# Mutations in a minibinder against a bacterial VOC domain-containing protein

The target was a bacterial VOC domain-containing protein.

Target sequence: MKGISHITFIVRDLERMATFLCEGLGAREVYDSAGREFSLSREKFFLLGGTWLAAMEGEPPADRSYQHVAFEVDEADLPVYQARLEALGIDIRPPRPRVEGEGQSLYVHDFDNHLFELHTGTLAQRLARYGAAAATD

Starting binder sequence: MKKKKKTKKQQREERYLRRLRRQAFALFDEFAGKVSKEKQVAQLRALARALRKFKRKIEKGKGPSEKDVKKAIRKLRRLFEKVIKQ

Computed backbone of the complex, before any changes:
């Protein structure tokens, strides 16, 4: 196994998804099916932090849940991402309290109820924090 | 309750707002690497104010033309350039 190849999102409107990913999160659109019928539905591909994201036109989730994808970002960039998303009129979930050493997060739903997280912490940092807490017991 | 169907004028004006938004973010991306994160936030707030102003004009029936989009982008470019020089 070499890692994630791509992540697919089912969206009602490909242009709205492109707005969210590109203008909101800084993704780059690299493919648009644009009337070609090579797949069951219309689609676009994006690169976000080097990860391939696919958006396919279809019936998106009807409800919101905590199921999400998290992207690693620098802490200094969180205010910039927040300002980008706010400029698009996108509601940002209130930040949850974090314990020291876990990093910080920004949570946002796109226009089709997919939950994205921008997270500053790493797995190594999280495990070191949890290991330190357990050692005092 | 359902929103009323948009008129052809409103649809055209919304296309101009989408065009303004796309061009404004492209302009921000052009300048972002030249300024601090704090200045990037200031530029995005100026961008957000410009978009809200256009949206309010559309809602009041005073929607923008293509000429207004070009003028707004030139104004944003000047504002972003001033932030670089600070």
């Amino acid at each position: 196994m070499k890692g994630i190849s791509h992540i697919t999102f089912i969206v009602r409107d490909l242009e709205r998804m492109a707005t969210f990913l590109c203008e909101g999160l800084g993704a780059r659109e690299v493919y648009d099916s644009a009337g070609r019928e090579f797949s069951l539905s219309r689609e676009k591909f994006f690169l976000l932090g080097g990860t391939w994201l696919a958006a396919m036109e279809g019936e998106p989730p009807a409800d919101r849940s905590y199921q999400h994808v998290a992207f690693e970002v620098d802490e200094a960039d969180l205010p910039v991402y927040q300002a980008r998303l706010e400029a698009l009129g996108i509601d940002i979930r209130p930040p949850r309290p974090r314990v020291e050493g876990e990093g910080q997060s920004l949570y946002v739903h796109d226009f089709d109820n997919h939950l994205f997280e921008l997270h500053t912490g790493t797995l190594a940092q999280r495990l070191a924090r949890y290991g330190a807490a357990a050692a005092t017991d | 309750m359902k929103k009323k169907k948009k008129t052809k004028k409103q649809q055209r004006e919304e296309r101009y707002l989408r065009r303004l938004r796309r061009q404004a973010f492209a302009l921000f991306d052009e300048f972002a690497g030249k300024v601090s994160k704090e200045k990037q936030v200031a530029q995005l707030r100026a961008l957000a104010r410009a978009l809200r102003k256009f949206k309010r004009k559309i809602e009041k029936g005073k929607g923008p033309s293509e000429k207004d989009v070009k003028k707004a982008i030139r104004k944003l470019r000047r504002l972003f350039e001033k932030v670089i020089k600070q």

All structures and binding effects below were computed, so they are plausible estimates and not measurements.

## Candidate 1: L44M and A48G

Both mutations lay in binder helix 2, where Leu44 rested against target Val80, Ala83 and Arg84, and Ala48 against target Ala87. The predicted effect was to improve binding over the starting design, and this candidate became the template for further mutations.

Met44 kept target Ala83 and Arg84 and exchanged Val80 for Ala87, which Gly48 only grazed. A flexible methionine beside a smaller neighbour may have let the helices fit together better, but neither mutation was tested alone.

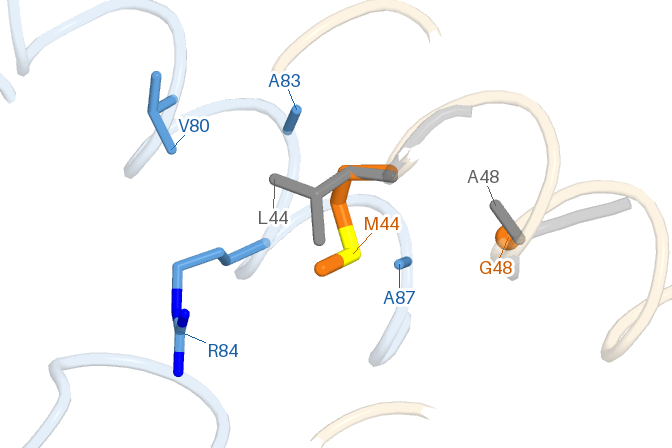
L44M and A48G are shown with old side chains in gray, new ones in orange, and target Val80, Ala83, Arg84 and Ala87 in blue. Throughout, dashed lines are the polar contacts of just the one model drawn; the discussion ignores those that don't recur across predictions.

## Candidate 2: R21K, G33P, K37P and M44A

In binder helix 1, Arg21 hydrogen-bonded to target Thr19, formed a salt bridge with Glu23 and lay against Leu88, while binder Gly33 had no stable contact. In helix 2, Lys37 met target Ala76 and Val80 and paired with Asp77, and Met44 covered target Ala83, Arg84 and Ala87. The modelled complex suggested much looser binding than the template's.

Lys21 only brushed the target, Pro33 stayed clear, Pro37 kept just target Ala76, and Ala44 just Ala83, although binder Phe28 gained target Arg84. The lost Asp77 salt bridge and backbone strain from two helical prolines were plausible causes.

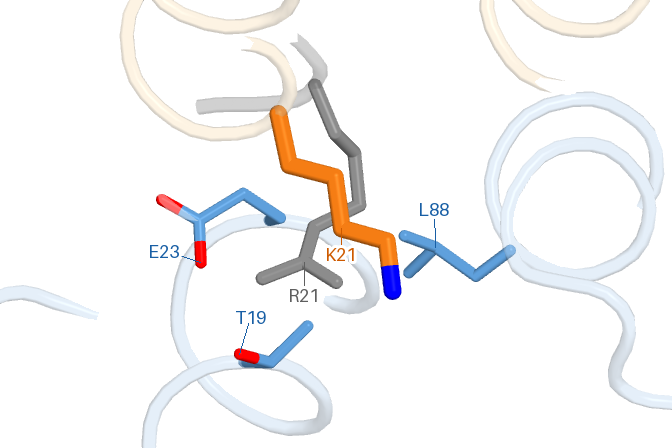
R21K is shown beside target Thr19, Glu23 and Leu88.

## Candidate 3: R22Q, R45F, G48D and L51E

These binder positions all had marginal contacts: Arg22 with target Glu23, Arg45 with target Ala83, and Gly48 and Leu51 with target Ala87. Predicted binding was sharply down.

The binder could not be placed reliably, so its new contacts were unknown. Two carboxylates near the nonpolar target Ala87 may have been costly to shield from water.

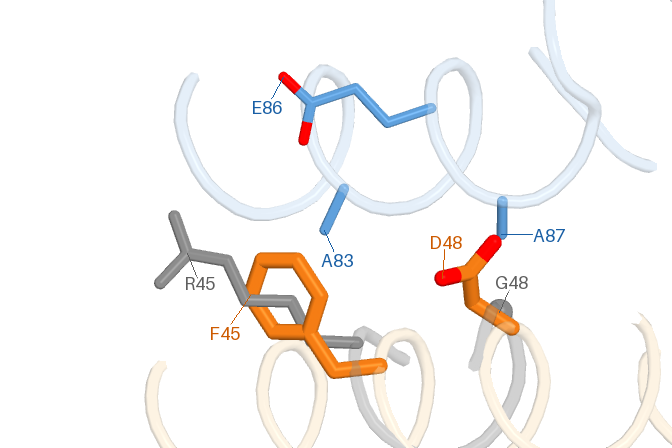
G48D and R45F are overlaid on the template's pose near target Ala83, Glu86 and Ala87.

## Candidate 4: M44W and R52Y

Binder Met44 sat against target Ala83, Arg84 and Ala87, while Arg52, further along helix 2, skimmed target Glu86 and Ala87. The binder bearing M44W and R52Y was predicted to engage the target far less tightly than the template.

Trp44 retained target Ala83 and Arg84, and Tyr52 made no lasting contact. Elsewhere, binder Arg21 lost its hydrogen bond to target Thr19, and binder Lys37 lost target Ala76. These distant losses suggested that the bulky indole might have shifted the whole binder.

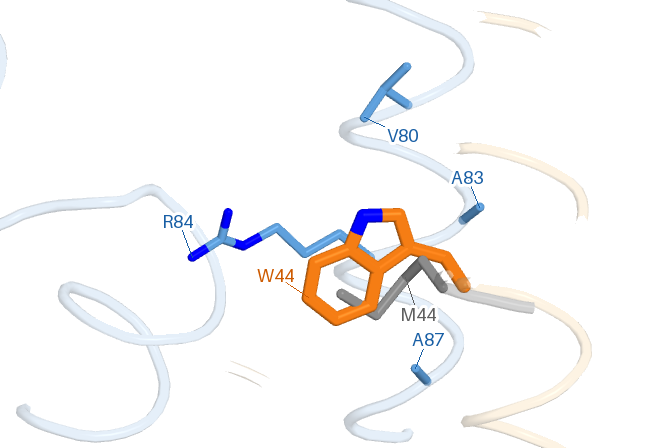
M44W is shown with target Val80, Ala83, Arg84 and Ala87.

## Candidate 5: F25M, K37Y, V41D and M44W

Phe25 in binder helix 1 nestled among target Glu23, Arg84 and Leu88. In helix 2, Lys37 paired with target Asp77, Val41 covered target Pro79 and Val80, and Met44 lay over target Ala83, Arg84 and Ala87. The computed effect of replacing all four was to reduce binding greatly.

No dependable arrangement emerged. Losing an aromatic ring and a salt bridge, placing a charge against nonpolar residues and crowding position 44 could each have contributed.

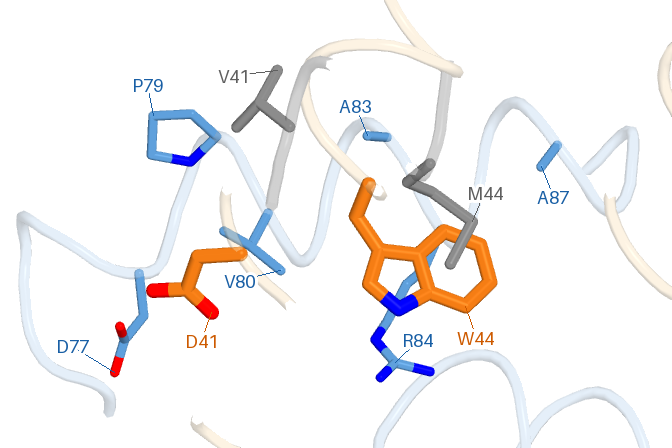
M44W and V41D are shown with target Asp77, Pro79, Val80, Ala83, Arg84 and Ala87.

## Candidate 6: F25V, D29I, M44K and L51F

Binder Phe25, Asp29 and Met44 all met target Arg84, with Asp29 forming a salt bridge, while binder Leu51 grazed target Ala87. Modelling suggested that the mutations loosened binding severely.

The binder's position was uncertain. The changes probably suited target Arg84 poorly, since they removed its aromatic neighbour and acidic partner and added a positive charge nearby.

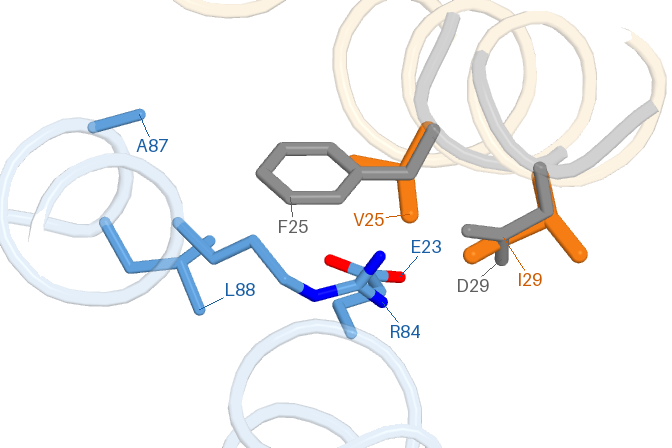
F25V and D29I are overlaid on the template's pose with target Glu23, Arg84, Ala87 and Leu88.

## Candidate 7: K39Q and K75R

Neither Lys39 in binder helix 2 nor Lys75 in helix 3 touched the target consistently. Predicted binding was essentially flat, and the template was retained.

Gln39 and Arg75 also stayed off the interface, where exchanging one polar side chain for another presumably mattered little.

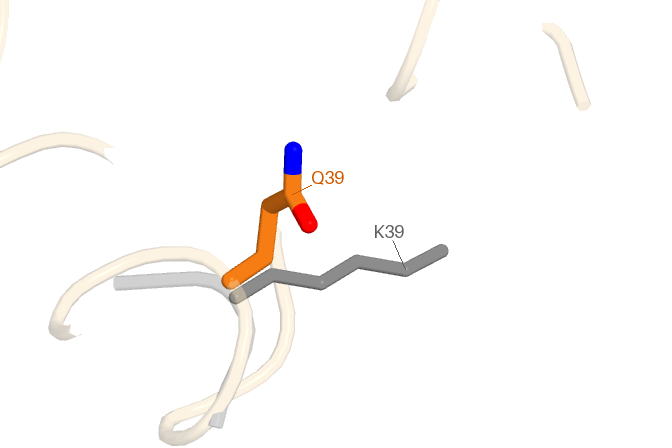
K39Q is shown with no target residue close enough to draw.

## Candidate 8: Q40F and L51I

In binder helix 2, Gln40 leaned on target Val80, and Leu51 lightly touched target Ala87. The mutated binder was expected to engage the target less tightly than the template.

Phe40 and Ile51 kept the same partners, and binder Val41 gained target Ala83. The contacts did not explain the decline.

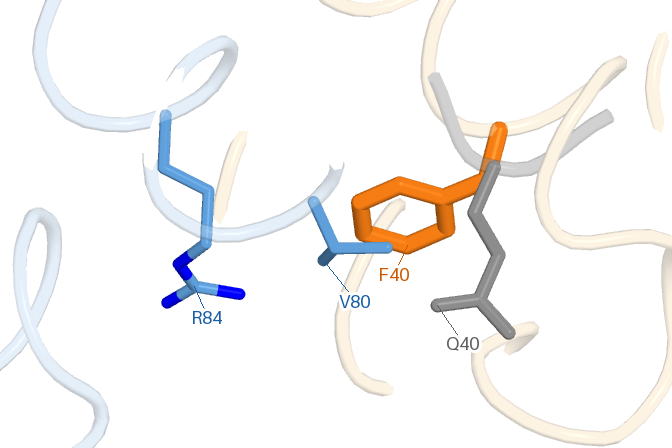
Q40F is shown beside target Val80 and Arg84.

## Candidate 9: R21Q, R22M, D29N and R52L

Binder Arg21 and Asp29 formed salt bridges with target Glu23 and Arg84, respectively, while binder Arg22 and Arg52 made only glancing contacts. The predicted effect of the four mutations was to reduce binding.

Both bridges disappeared. Gln21, Met22 and Asn29 scarcely reached the target, and Leu52 had no stable partner. A new salt bridge from binder Lys6 to target Asp13 apparently did not compensate. Neutralizing Asp29 was a plausible cause, though it was not isolated.

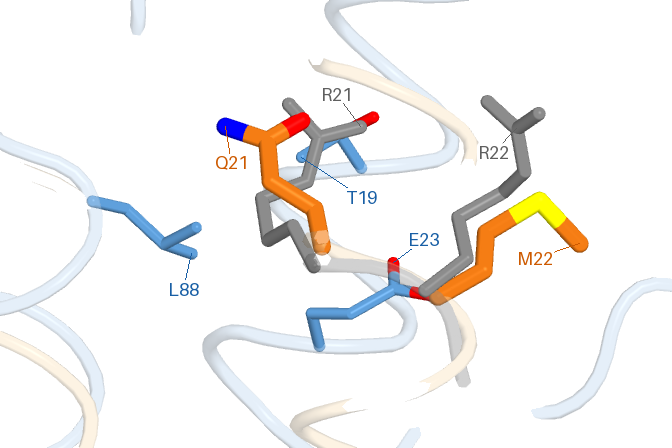
R21Q and R22M are shown with target Thr19, Glu23 and Leu88.

## Candidate 10: K2S and K3P

Lys2 and Lys3 lay in the binder's N-terminal loop, without persistent target contacts. The modelled complex suggested no real change in binding, so the template stood.

Ser2 and Pro3 found no partners either. Proline was probably tolerated because there was no helix here to disrupt.

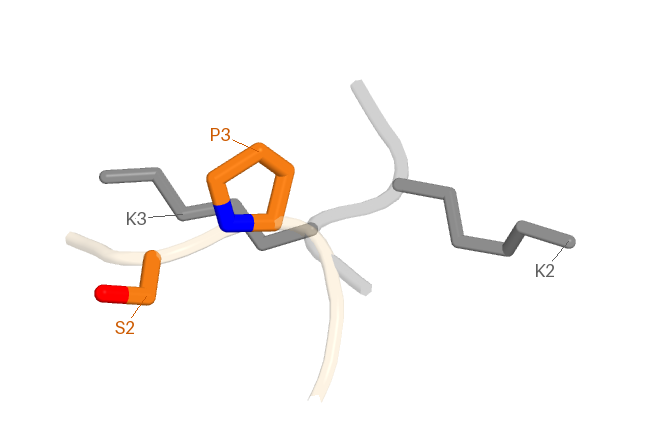
K2S and K3P are shown with the template overlaid on the new pose and no target residue within drawing range.

## Candidate 11: F25Q and V41M

Binder Phe25 contacted target Glu23, Arg84 and Leu88, and binder Val41 contacted target Pro79 and Val80. Computed binding fell steeply.

No trustworthy complex was obtained. Glutamine probably could not replace the broad nonpolar face of the ring, although the longer Met41 may also have fitted poorly.

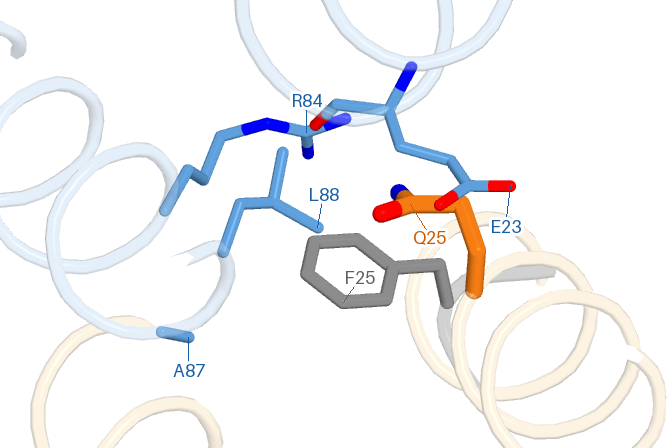
F25Q is overlaid on the template's pose with target Glu23, Arg84, Ala87 and Leu88.

## Candidate 12: R21A, F25E, M44A and L51E

Binder Arg21 and Phe25 shared target Glu23 and Leu88, while binder Met44 and, faintly, Leu51 shared target Ala87. With all four replaced, the binder was predicted to hold the target far less tightly than the template did.

Its placement was unresolved. F25E was a likely contributor, since it would put a negative charge between the acidic Glu23 and the hydrophobic Leu88 of the target.

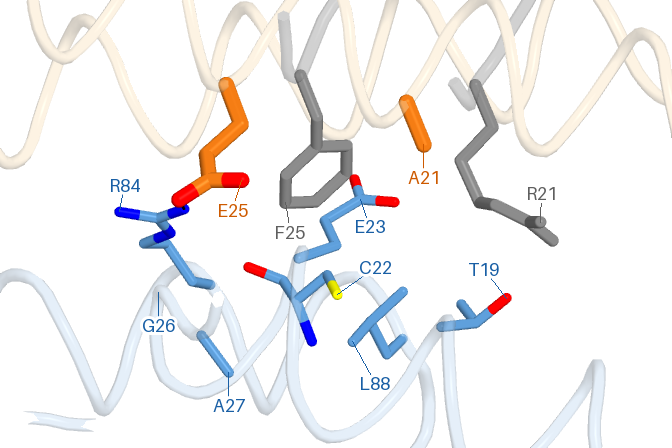
F25E and R21A are shown with target residues including Thr19, Glu23, Arg84 and Leu88.

## Candidate 13: Y16A, R21Q, G63D and K85A

Of these binder residues, only Arg21 had regular target partners, namely Thr19, Glu23 and Leu88. Tyr16 in helix 1 and the loop residues Gly63 and Lys85 had none. The mutations did essentially nothing to predicted binding and were not carried forward.

Gln21 touched only target Leu88, and the other three remained off the interface. The polar contacts of Arg21 therefore seemed dispensable, which pointed to the other mutations in candidate 9 as the source of that decline.

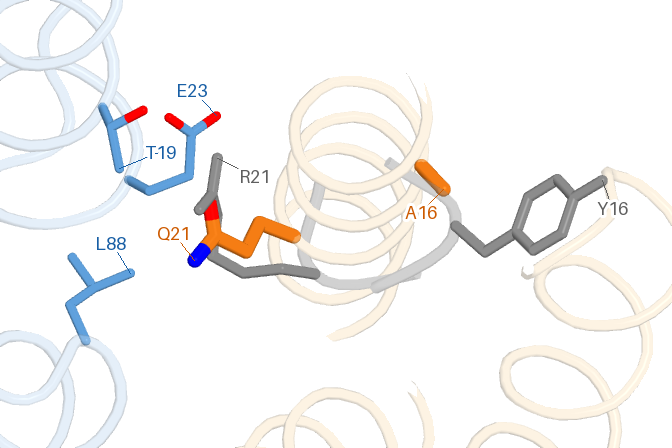
R21Q and Y16A are shown with target Thr19, Glu23 and Leu88.

## Candidate 14: F25E and K37V

Binder Phe25 lay among target Glu23, Arg84 and Leu88, and binder Lys37 ran past target Ala76 and Val80 to pair with Asp77. The model indicated much looser binding than for the template.

It gave no reliable binding geometry. Both helices had probably lost an anchor, because glutamate lacks the aromatic surface and valine cannot form the salt bridge.

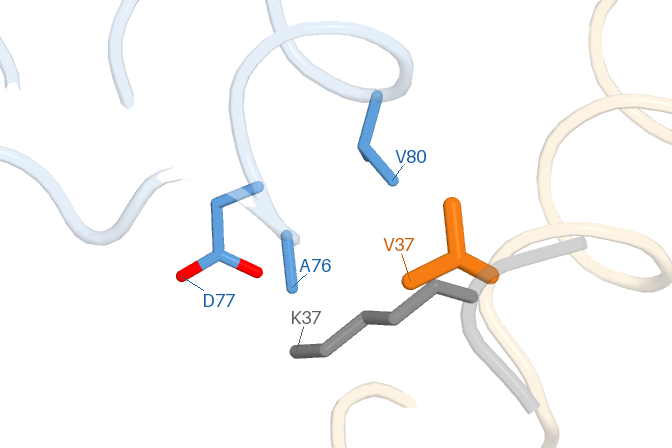
K37V is overlaid on the template's pose near target Ala76, Asp77 and Val80.

## Candidate 15: R21Y and D29A

In binder helix 1, Arg21 paired with target Glu23, and Asp29 with target Arg84. Predicted binding was down by a wide margin.

The new contacts could not be assigned with confidence. Since candidate 13 had tolerated the loss of Arg21, the missing Asp29 charge or the bulk of Tyr21 was the likelier cause.

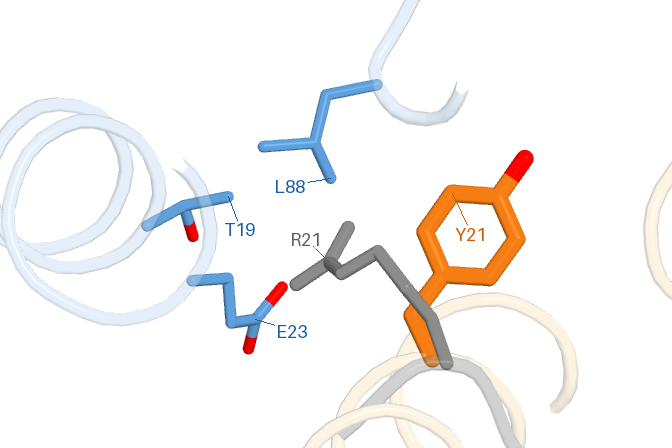
R21Y is overlaid on the template's pose near target Thr19, Glu23 and Leu88.

## Candidate 16: R22Q, F25W, F28L and K37R

Binder Arg22 grazed target Glu23, and binder Phe25 met target Glu23, Arg84 and Leu88. Binder Phe28 and Lys37 both touched target Val80, with the lysine also bridging to target Asp77. The resulting binder was computed to engage the target far more weakly than the template.

It had no well-defined position, although three of the mutations preserved chemical class. Side-chain shape therefore seemed to matter in addition to charge and hydrophobicity.

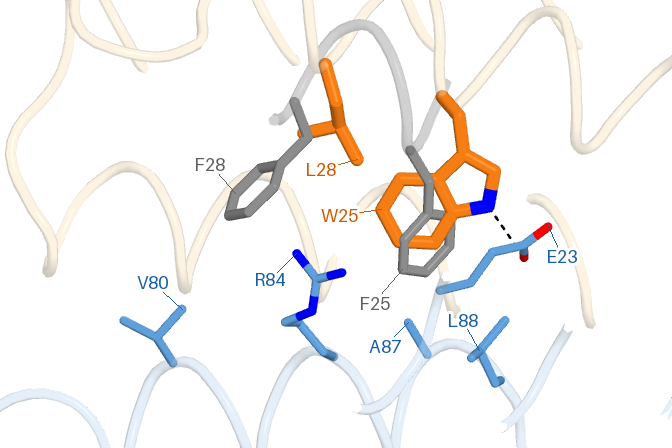
F25W and F28L are shown with target Glu23, Val80, Arg84, Ala87 and Leu88.

## Candidate 17: R22E, K37H, M44I and R45M

Binder Arg22 and Arg45 skimmed target Glu23 and Ala83, respectively. Binder Lys37 paired with target Asp77, and binder Met44 covered target Ala83, Arg84 and Ala87. The expected effect of these mutations was to reduce binding.

Glu22 brought a like charge close to target Glu23, and His37 replaced the Asp77 salt bridge with a hydrogen bond. Ile44 lost target Ala87, while Met45 remained marginal. Poorer charge matching with the two acidic target residues was a reasonable explanation.

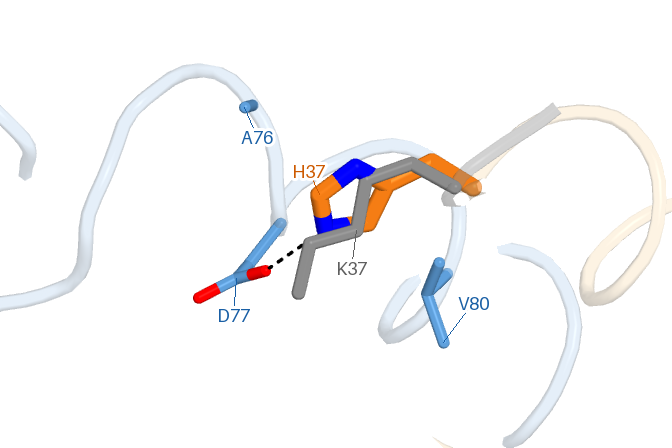
K37H is shown with target Ala76, Asp77 and Val80.

## Candidate 18: M44L and R45K

M44L restored the binder's original leucine where methionine had touched target Ala83, Arg84 and Ala87, and R45K altered a faint contact with target Ala83. The modelled complex suggested about the same binding, and the template was kept.

Leu44 regained target Val80 in place of Ala87, and Lys45 had no consistent contact. Leucine and methionine appeared interchangeable, hinting that A48G had contributed to the gain in candidate 1.

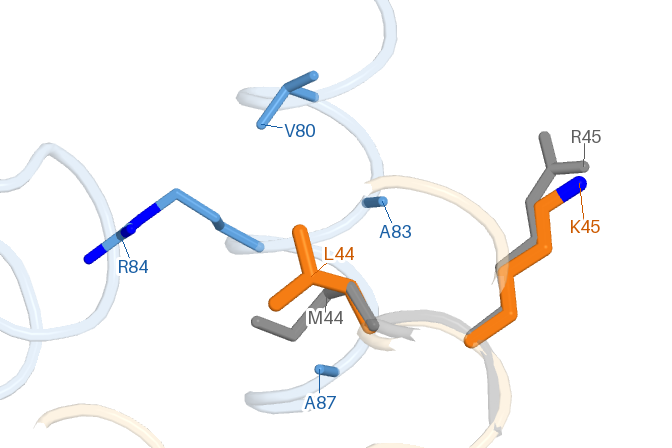
M44L and R45K are shown with target Val80, Ala83, Arg84 and Ala87.

## Candidate 19: K3P, R21I, M44A and K57R

Binder Arg21 contacted target Thr19, Glu23 and Leu88, and binder Met44 contacted target Ala83, Arg84 and Ala87. Lys3 in the binder's terminal loop and Lys57 in helix 2 had no stable partners. Predicted binding was up, and this candidate became the template.

Ile21 rested against target Glu23 and Ala44 against target Ala83, while Pro3 and Arg57 stayed clear. Binder Arg18 gained a salt bridge with target Glu15, and binder Phe28 gained target Arg84. The smaller side chains may have let helix 1 settle into these contacts. M44A and the same Phe28 contact had also appeared in candidate 2, so any benefit probably depended on the accompanying mutations.

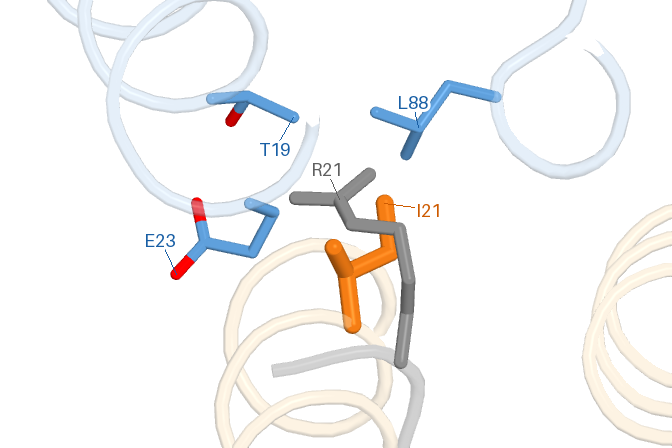
R21I is shown beside target Thr19, Glu23 and Leu88.

## Final design: K3P, R21I, L44A, A48G and K57R

Candidate 19 was the best design overall, with a confidently modelled interface and better predicted binding than the start. It retained A48G from candidate 1, while position 44 had passed from leucine through methionine to alanine.

Final binder sequence: MKPKKKTKKQQREERYLRRLIRQAFALFDEFAGKVSKEKQVAQARALGRALRKFKRRIEKGKGPSEKDVKKAIRKLRRLFEKVIKQ

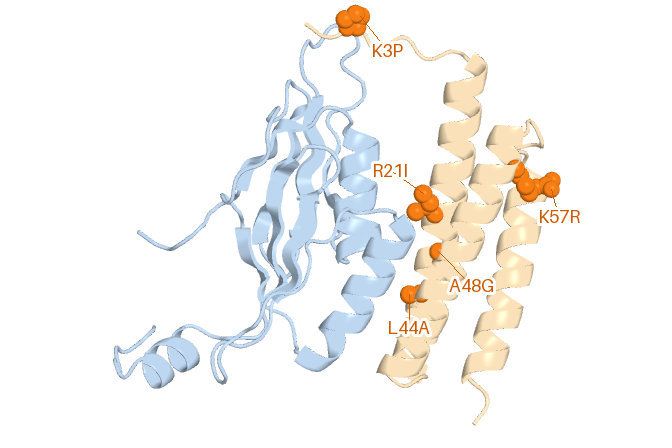
The final complex is shown with the target in pale blue, the binder in pale orange and side chains that differ from the start as orange spheres.

## What the predictions favored

The predictions favored phenylalanine at binder position 25, against target Glu23, Arg84 and Leu88, with binder Phe28, Gln40 and Val41 gathered around target Val80. Two salt bridges flanked this packing, from binder Asp29 to target Arg84 and from binder Lys37 to target Asp77. Every candidate that altered one of these six binder residues fared worse, although each carried more than one mutation.

At the edge of the final interface, positive side chains matched acidic target residues: binder Arg18 and Arg22 paired with target Glu15, and binder Lys6 with target Asp13. Binder position 21 accepted arginine, glutamine or isoleucine, and position 44 accepted leucine, methionine or alanine, given suitable neighbours. The best design presented the small Ala44 and Gly48 to the target helix bearing Ala83 and Ala87.

The predictions argued against tryptophan at binder position 44, prolines in the contacting helices, acidic residues near target Glu23, and charges facing the target's nonpolar Pro79, Val80 and Ala87.